# Mutations in a helical minibinder against RimM

The target was RimM, a ribosome maturation factor, from Streptococcus equi subsp. equi.

Target sequence: MEYFSVGKIVNTQGLQGEMRVLSVSDFTEERFQKGARLALFDDKDRFVQEVEIASHRKHKQFDIIKFKGMYHINAIEQFKGYSLKIAKENQGKLAEGEFYYHQIIGLEVYEKDQLVGEIKEILQPGANDVWVVKRQSKRDLLLPYIPSVVLCVDIEKHRVDVEIMEGLDDED

Starting binder, 79 residues: SPATARERRLRREVERIHASFPPSLRLEILALLEALAAGATTAEEREAALEQQLQILPELAELFEREERERRERRRGGR

Predicted structure:
Amino acid sequence: MEYFSVGKIVNTQGLQGEMRVLSVSDFTEERFQKGARLALFDDKDRFVQEVEIASHRKHKQFDIIKFKGMYHINAIEQFKGYSLKIAKENQGKLAEGEFYYHQIIGLEVYEKDQLVGEIKEILQPGANDVWVVKRQSKRDLLLPYIPSVVLCVDIEKHRVDVEIMEGLDDED
Amino acid sequence: SPATARERRLRREVERIHASFPPSLRLEILALLEALAAGATTAEEREAALEQQLQILPELAELFEREERERRERRRGGR
């Protein structure tokens, strides 16, 4: 069974089973909606159990969740430091042009059929993401996710075709 | 359309933070900031682009500091 990380439980919240989650995935309203089915993994990345979301709300940089049937701190305090994952078959559909981060991390980046590097990280400053590309023996390349730079994303071929504007790859 | 007082204030702050980066990074960072602002024609769009630029600049600083720290550790490790 293939699983993808969606967040980490970093603390409890109150006495009634709420937990603070630091998300590592997009679309947290859909991902953590009531009824969503997720899996808990311990701090050694071992599967613990399946869980179902009973409630969700955003608070600053955290998503605050409860698990169905776990409405007191005693039921959930041991989960501090655990990871939340979603099984591949439980991912929802995305709109045209949207991608989960796990689909993007690791893709090979090409310009005019020449390998440039591999996407290692995504920065989210607001409206437009910036994709960080690790390169052999060069500084990381910063690519804004806009149509003039990212020309084609092909998940099946594990590649991204880009046009690197003058200045984006300066001093190499 | 003419720049608002808010737009001018945001632009000055972006320019101040950009100038704080090492010279070797300034052209690359400027190109990224301009790409993120491309197509902004109204005052509201230009202000939004500047706010986005202000949000990314601290993240870039942390990224470059992390990369420099990792590079030094590899060299000390006998690479």
């Amino acid at each position: 069974m293939e699983y993808f990380s969606v967040g980490k439980i970093v603390n409890t919240q109150g006495l009634q089973g709420e937990m603070r989650v630091l998300s590592v995935s997009d679309f947290t309203e859909e991902r953590f909606q009531k009824g969503a089915r997720l899996a808990l993994f311990d701090d050694k990345d071992r599967f613990v159990q399946e869980v179902e979301i009973a409630s969700h709300r955003k608070h600053k940089q955290f998503d605050i969740i409860k698990f169905k049937g776990m409405y007191h701190i005693n039921a959930i305090e041991q989960f501090k430091g655990y990871s939340l994952k979603i099984a591949k078959e439980n991912q929802g559909k995305l709109a045209e042009g949207e991608f989960y981060y796990h689909q993007i991390i690791g893709l090979e980046v090409y310009e005019k059929d020449q390998l440039v590097g591999e996407i290692k990280e995504i920065l989210q400053p607001g409206a437009n993401d910036v994709w960080v590309v690790k390169r052999q023996s060069k500084r990381d390349l910063l690519l804004p996710y806009i149509p003039s730079v990212v020309l084609c994303v092909d998940i099946e071929k594990h590649r991204v075709d880009v046009e690197i504007m003058e200045g984006l790859d300066d001093e190499d | 359309s003419p720049a608002t007082a808010r737009e001018r204030r945001l632009r000055r702050e972006v320019e101040r933070i950009h100038a704080s980066f090492p010279p070797s990074l300034r052209l690359e960072i400027l190109a990224l900031l301009e790409a993120l602002a491309a197509g902004a024609t109204t005052a509201e769009e230009r202000e939004a682009a500047l706010e986005q630029q202000l949000q990314i600049l601290p993240e870039l600083a942390e990224l470059f500091e992390r990369e420099e720290r990792e590079r030094r550790e590899r060299r000390r490790g006998g690479r």

The site on RimM combined hydrophobic strand residues (L123, V130, V132, L142, P144) with loops at Q124–N128, K138–D140 and M165–D170. The binder lay against it with its second and third helices. All structures and binding outcomes described here were computed, and none was measured. Each round mutated the reference, meaning the best design up to that point.

## Round 1: E59->M

Binder E59, on helix 3, only grazed target L123, Q124 and P125. With methionine there, predicted affinity rose, and the variant became the reference. M59 packed against all three residues, and binder Q52 gained a hydrogen bond to the backbone of target A127. A flexible nonpolar chain probably suited this largely hydrophobic patch better than a carboxylate.

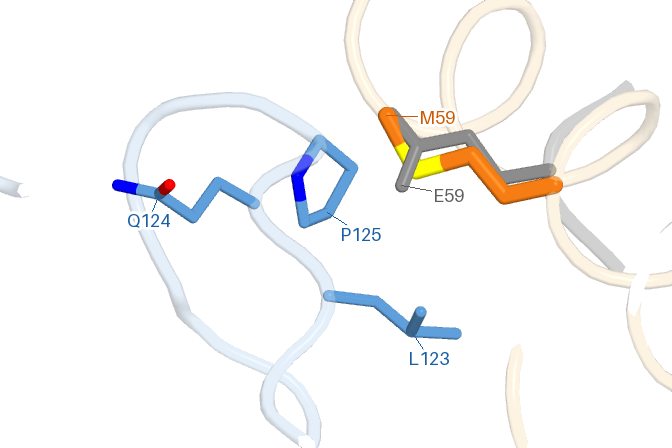
E59->M beside target L123, Q124 and P125, with the old side chain gray, the new one orange and target residues blue. Only one of the repeated predictions is pictured each time, with dashes for its possible hydrogen bonds; only those that persist from model to model count as bonds in the text.

## Round 2: E28->F

On helix 2, E28 formed a salt bridge with target R139. Phenylalanine came out behind in the prediction. Its ring lay against target L142, L168 and D170, but that packing apparently did not repay the cost of fitting bulk among charged loops.

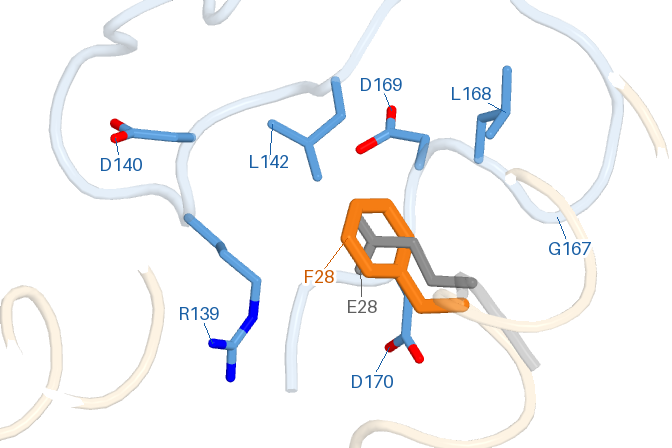
E28->F among target residues including R139, L142, L168 and D170.

## Round 3: S24->G, E28->F and I56->L

Binder S24 brushed target D170, E28 paired with target R139, and I56 rested on target L123, P125 and V130. The triple mutant was predicted to bind about as well as the reference, which stayed. G24 had no steady contact, F28 only skimmed the surface, and L56 kept P125 and V130. New packing by binder L36 and F64 may have offset the phenylalanine.

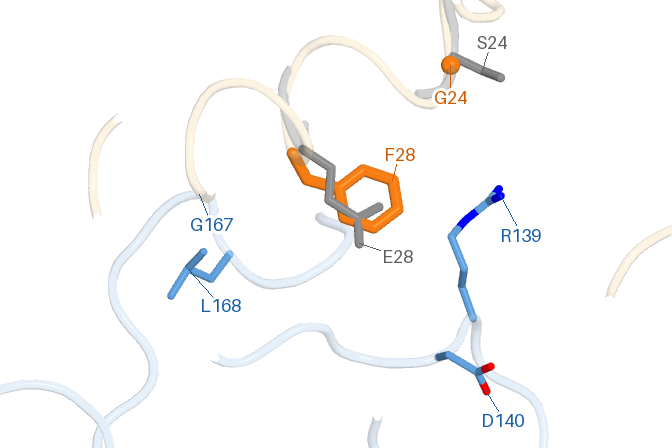
E28->F and S24->G with target R139, D140, G167 and L168, the old binder laid onto the new pose.

## Round 4: A31->N, I56->K and R71->D

A31 on helix 2 sat against target G167 and L168, I56 lay on the hydrophobic patch, and R71 had no lasting partner. Predicted affinity fell sharply, and the binder could not be placed reliably. Burying a lysine at 56 was a plausible cause, though it was not tested alone.

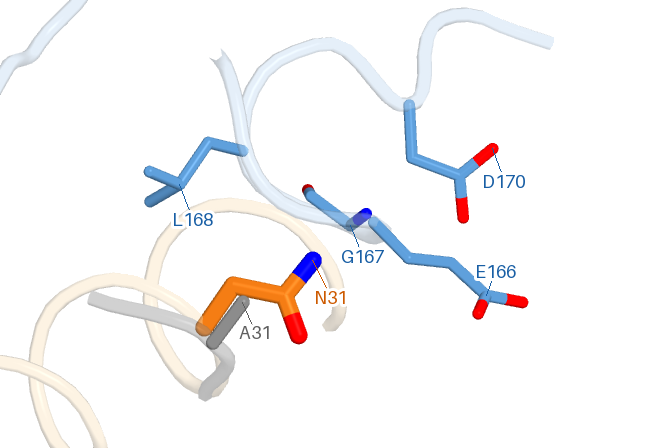
A31->N near target E166, G167, L168 and D170, with the variant laid onto the earlier pose.

## Round 5: L60->K and R71->K

On helix 3, L60 lightly touched target L123 and L142, while R71 made no steady contact. The pair was expected to hurt binding and gave no dependable pose. Since R71->K was conservative, a charge beside the target leucines seemed the likelier problem.

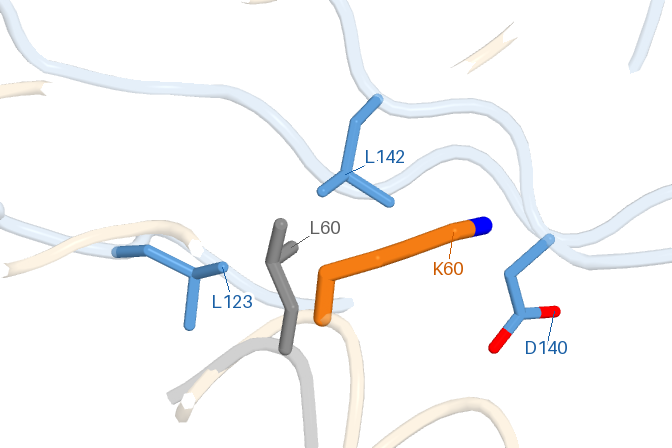
L60->K beside target L123, D140 and L142.

## Round 6: R66->Y

Further along helix 3, R66 made a salt bridge with target E121. Tyrosine came out far behind in the prediction, leaving the binding geometry uncertain. Loss of the charge pair probably contributed.

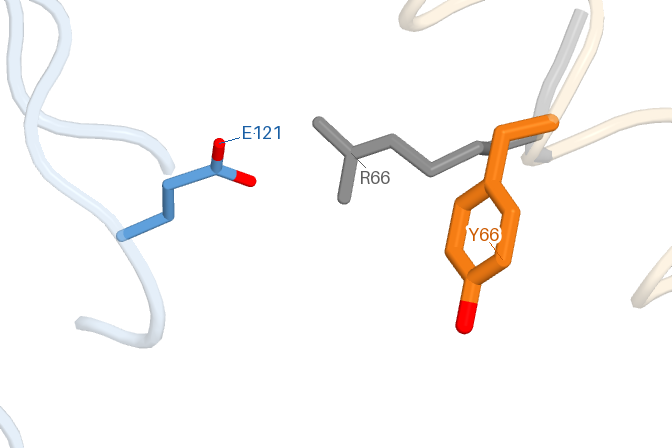
R66->Y opposite target E121, with the variant superimposed on the earlier pose.

## Round 7: Q52->R

Q52 on helix 3 leaned on target P125 and hydrogen-bonded to the backbone of A127 and N128. Arginine lowered predicted affinity. It merely packed against A127, suggesting that the longer chain could not reproduce the hydrogen-bond geometry.

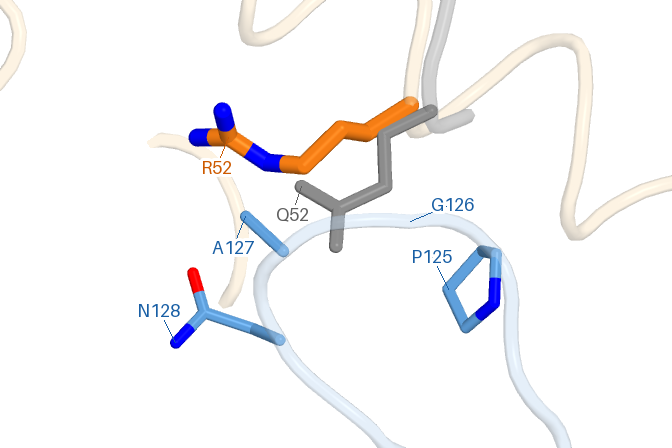
Q52->R at the target loop of P125, G126, A127 and N128.

## Round 8: R66->V

Valine replaced the arginine that paired with target E121. Predicted affinity fell, and no trustworthy pose emerged. With two very different neutral residues both behind, the salt bridge looked worth keeping.

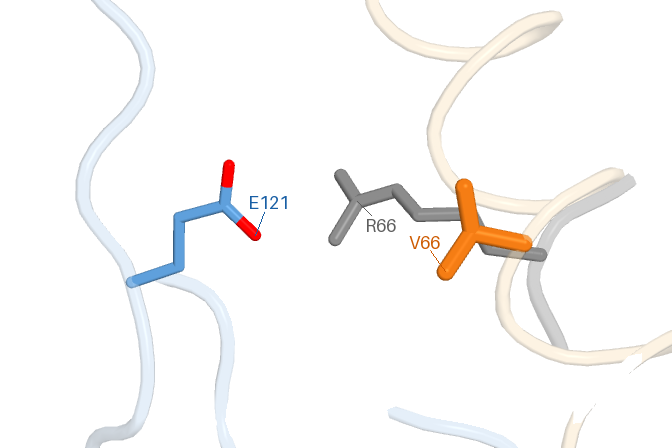
R66->V opposite target E121.

## Round 9: L60->W

Binder L60 lay just within reach of target L123 and L142. Tryptophan was expected to hurt binding badly. There was no reliable complex to inspect, but the indole may have been too large for the space.

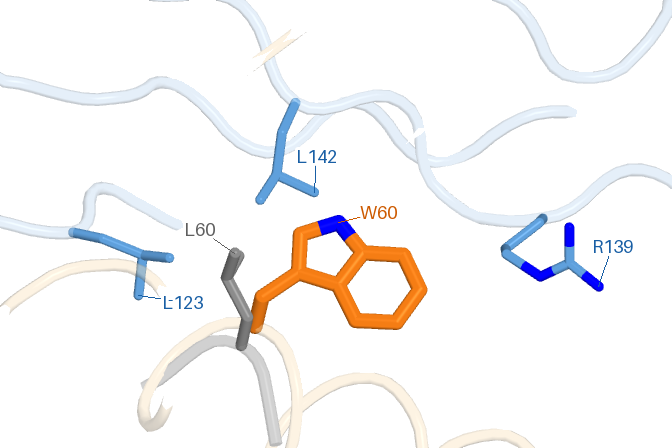
L60->W near target L123, R139 and L142.

## Round 10: E28->R, Q52->E and E67->R

E28 paired with target R139, Q52 held the target's A127–N128 backbone, and E67 sat near the like charge of target D140. The prediction was essentially level, so the reference stood. E52 kept the backbone bonds and R67 formed a salt bridge with D140. R28 hydrogen-bonded to the D140 backbone but brought positive charge close to R139, so gains and losses may have cancelled.

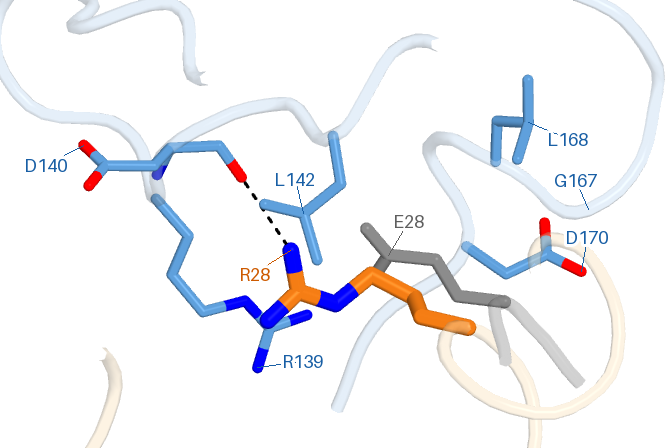
E28->R among target residues including R139, D140 and D170.

## Round 11: A31->T, L60->M and F64->Q

A31 rested on target G167 and L168. L60 and F64 both grazed target L142, along with L123 and R139 respectively. This combination came out far behind in the prediction. Without a credible pose, the contacts could not say which mutation was responsible.

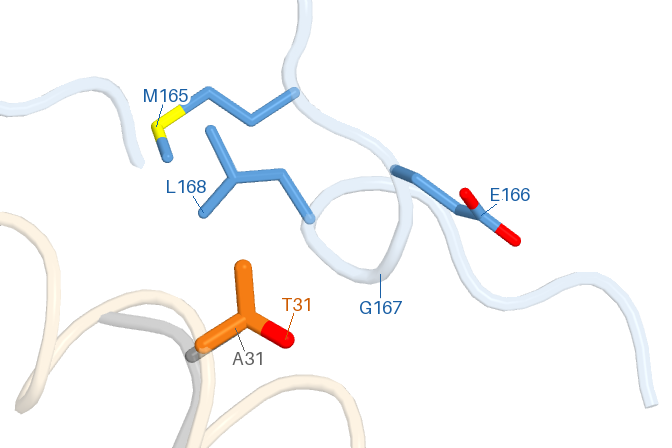
A31->T against target M165, E166, G167 and L168.

## Round 12: E28->S

Serine replaced the glutamate bridging to target R139. Predicted affinity rose, and the mutation was carried forward. S28 only brushed target G167, L168 and D170, while binder L27 gained packing on target D172. These sparse contacts explained little, though a small neutral residue may have sat more easily beside the acidic tail.

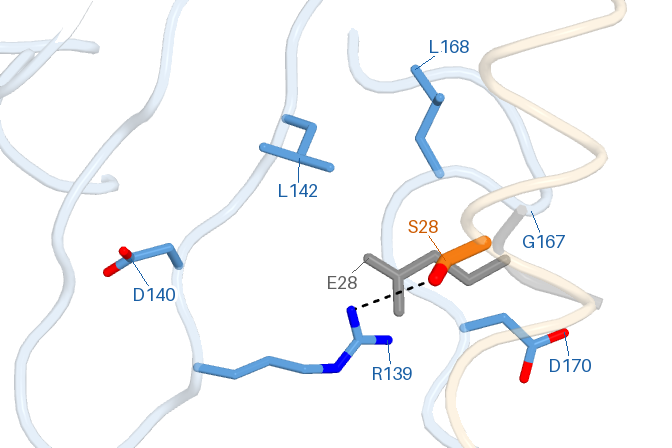
E28->S with target residues including R139, G167, L168 and D170.

## Round 13: P23->L

P23, early in helix 2, made glancing contact with target D172. Leucine came out behind in the prediction. It found no steady partner, and binder L27 lost its contact with D172. Proline may have helped shape the start of the helix.

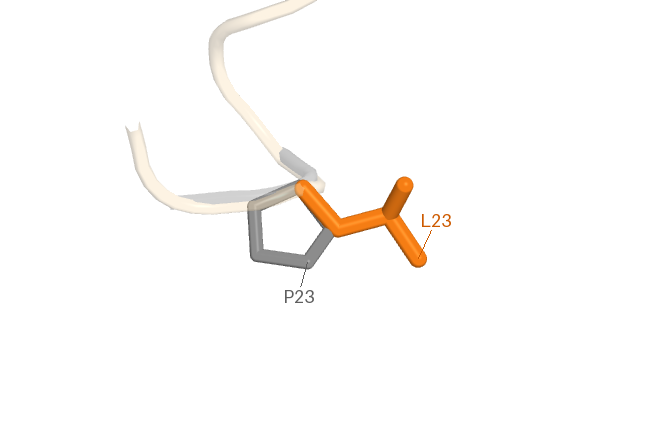
P23->L, with no target residue close enough to be drawn.

## Round 14: P23->N and S28->F

P23 skimmed target D172, and S28 skimmed target G167, L168 and D170. Predicted affinity dropped steeply. N23 made no stable contact, while F28 pressed on target L142, L168 and D170. Binder L27 and A35 lost target D172 and M165, perhaps because the ring displaced the tail, although either mutation could have contributed.

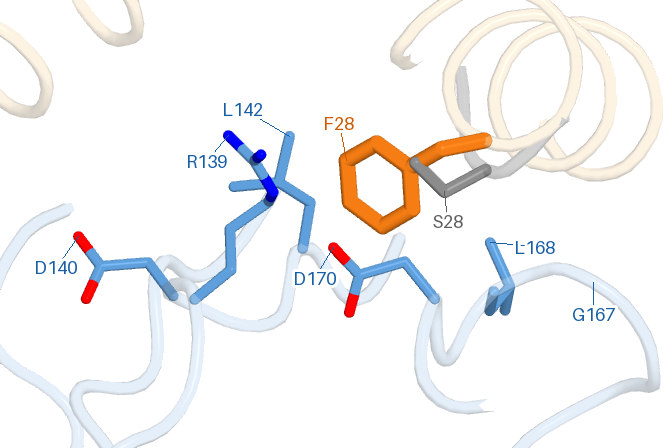
S28->F among target residues including L142, L168 and D170.

## Round 15: L25->R and A31->K

On helix 2, L25 lay against target R139, and A31 against target G167 and L168. The double mutant came out ahead in the prediction and became the reference. R25 stayed on R139 despite the like charge and added a salt bridge with target D170. K31 retained alanine's contacts, and binder S24 gained a hydrogen bond to R139. Positive charge plausibly suited the acidic tail, but neither mutation was isolated.

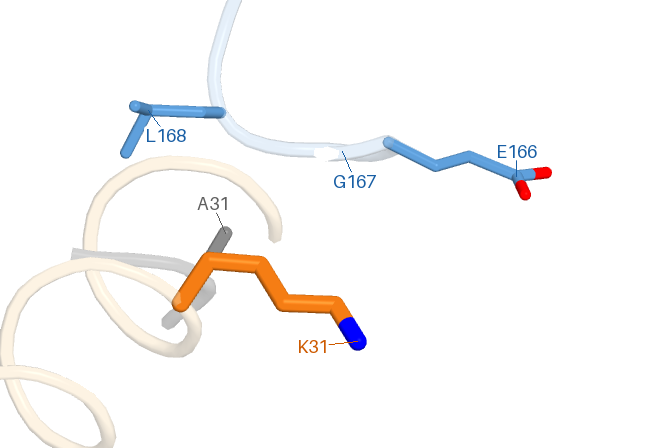
A31->K beside target E166, G167 and L168.

## Round 16: I56->R and L63->N

On helix 3, I56 covered target L123, P125 and V130, and L63 covered target V132. Predicted affinity fell by a large margin. R56 traded its packing for a hydrogen bond to the target N128 backbone, N63 scarcely reached the surface, and binder Q52 lost its hold on the loop. Stripping nonpolar side chains from the hydrophobic face was the likely cause.

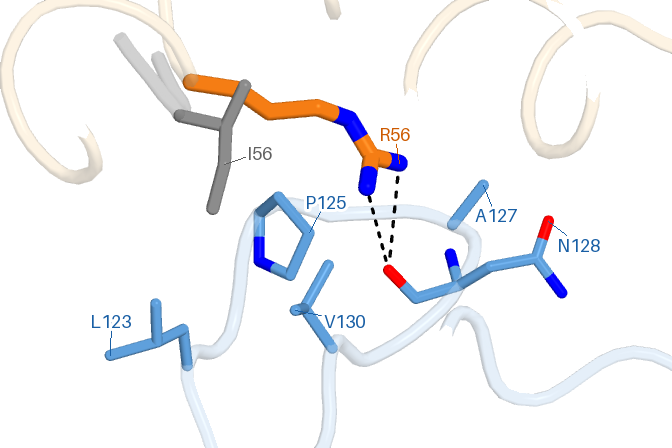
I56->R near target L123, P125, A127, N128 and V130.

## Round 17: L27->R, Q55->R and I56->L

L27 touched target G167, Q55 touched target P125, and I56 sat on target L123, P125 and V130. Together the mutations were expected to help binding, and all were kept. R27 formed a salt bridge with target E166, R55 added a hydrogen bond to the P125 backbone, and L56 preserved isoleucine's contacts. The gain may have come from new polar links around an intact core, though it could not be apportioned.

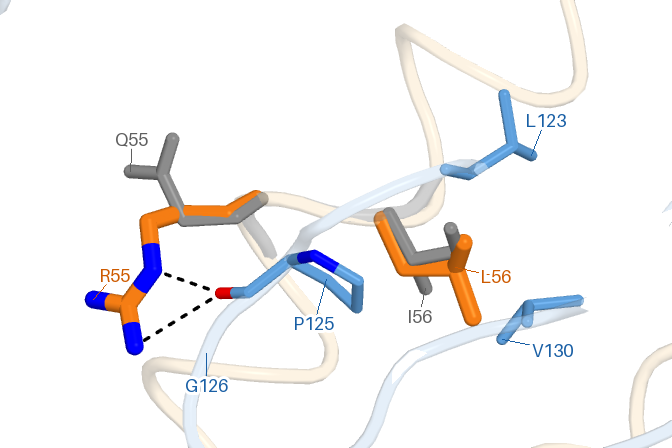
I56->L and Q55->R with target L123, P125, G126 and V130.

## The design with L25->R, L27->R, E28->S, A31->K, Q55->R, I56->L and E59->M

The round 17 variant was the best overall, far ahead of the start in the prediction and with a confidently modelled interface.

Final sequence: SPATARERRLRREVERIHASFPPSRRRSILKLLEALAAGATTAEEREAALEQQLRLLPMLAELFEREERERRERRRGGR

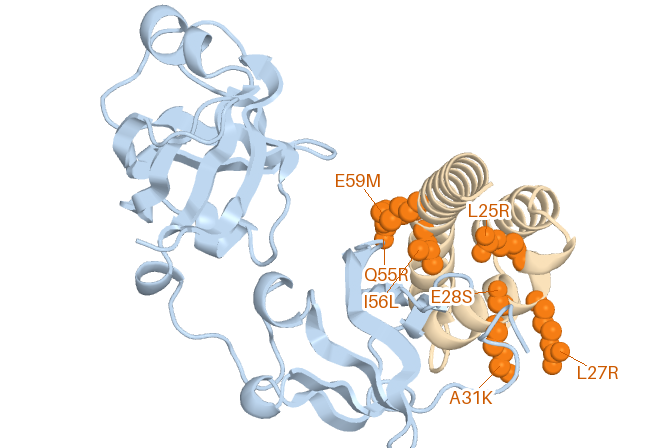
The whole final complex, with the target pale blue, the binder pale orange and side chains that differ from the start as orange spheres.

## What RimM wants from a binder

The predictions favored a nonpolar core, with binder L32, L36, isoleucine or leucine at 56, M59, L60, L63 and F64 over the target's hydrophobic strands and P125. Around it, they favored R66 opposite target E121 and a backbone hydrogen-bonding residue such as glutamine at 52. Facing the acidic tail, they preferred a small serine at 28. Basic residues at 25, 27 and 31, and arginine at 55 beside target P125, were supported only in combinations.

The predictions argued against phenylalanine at 28, tryptophan at 60, arginine at 52, and replacing P23 or R66. Every variant that put a charged or polar side chain at 56, 60, 63 or 64 also fell behind, although each carried other mutations.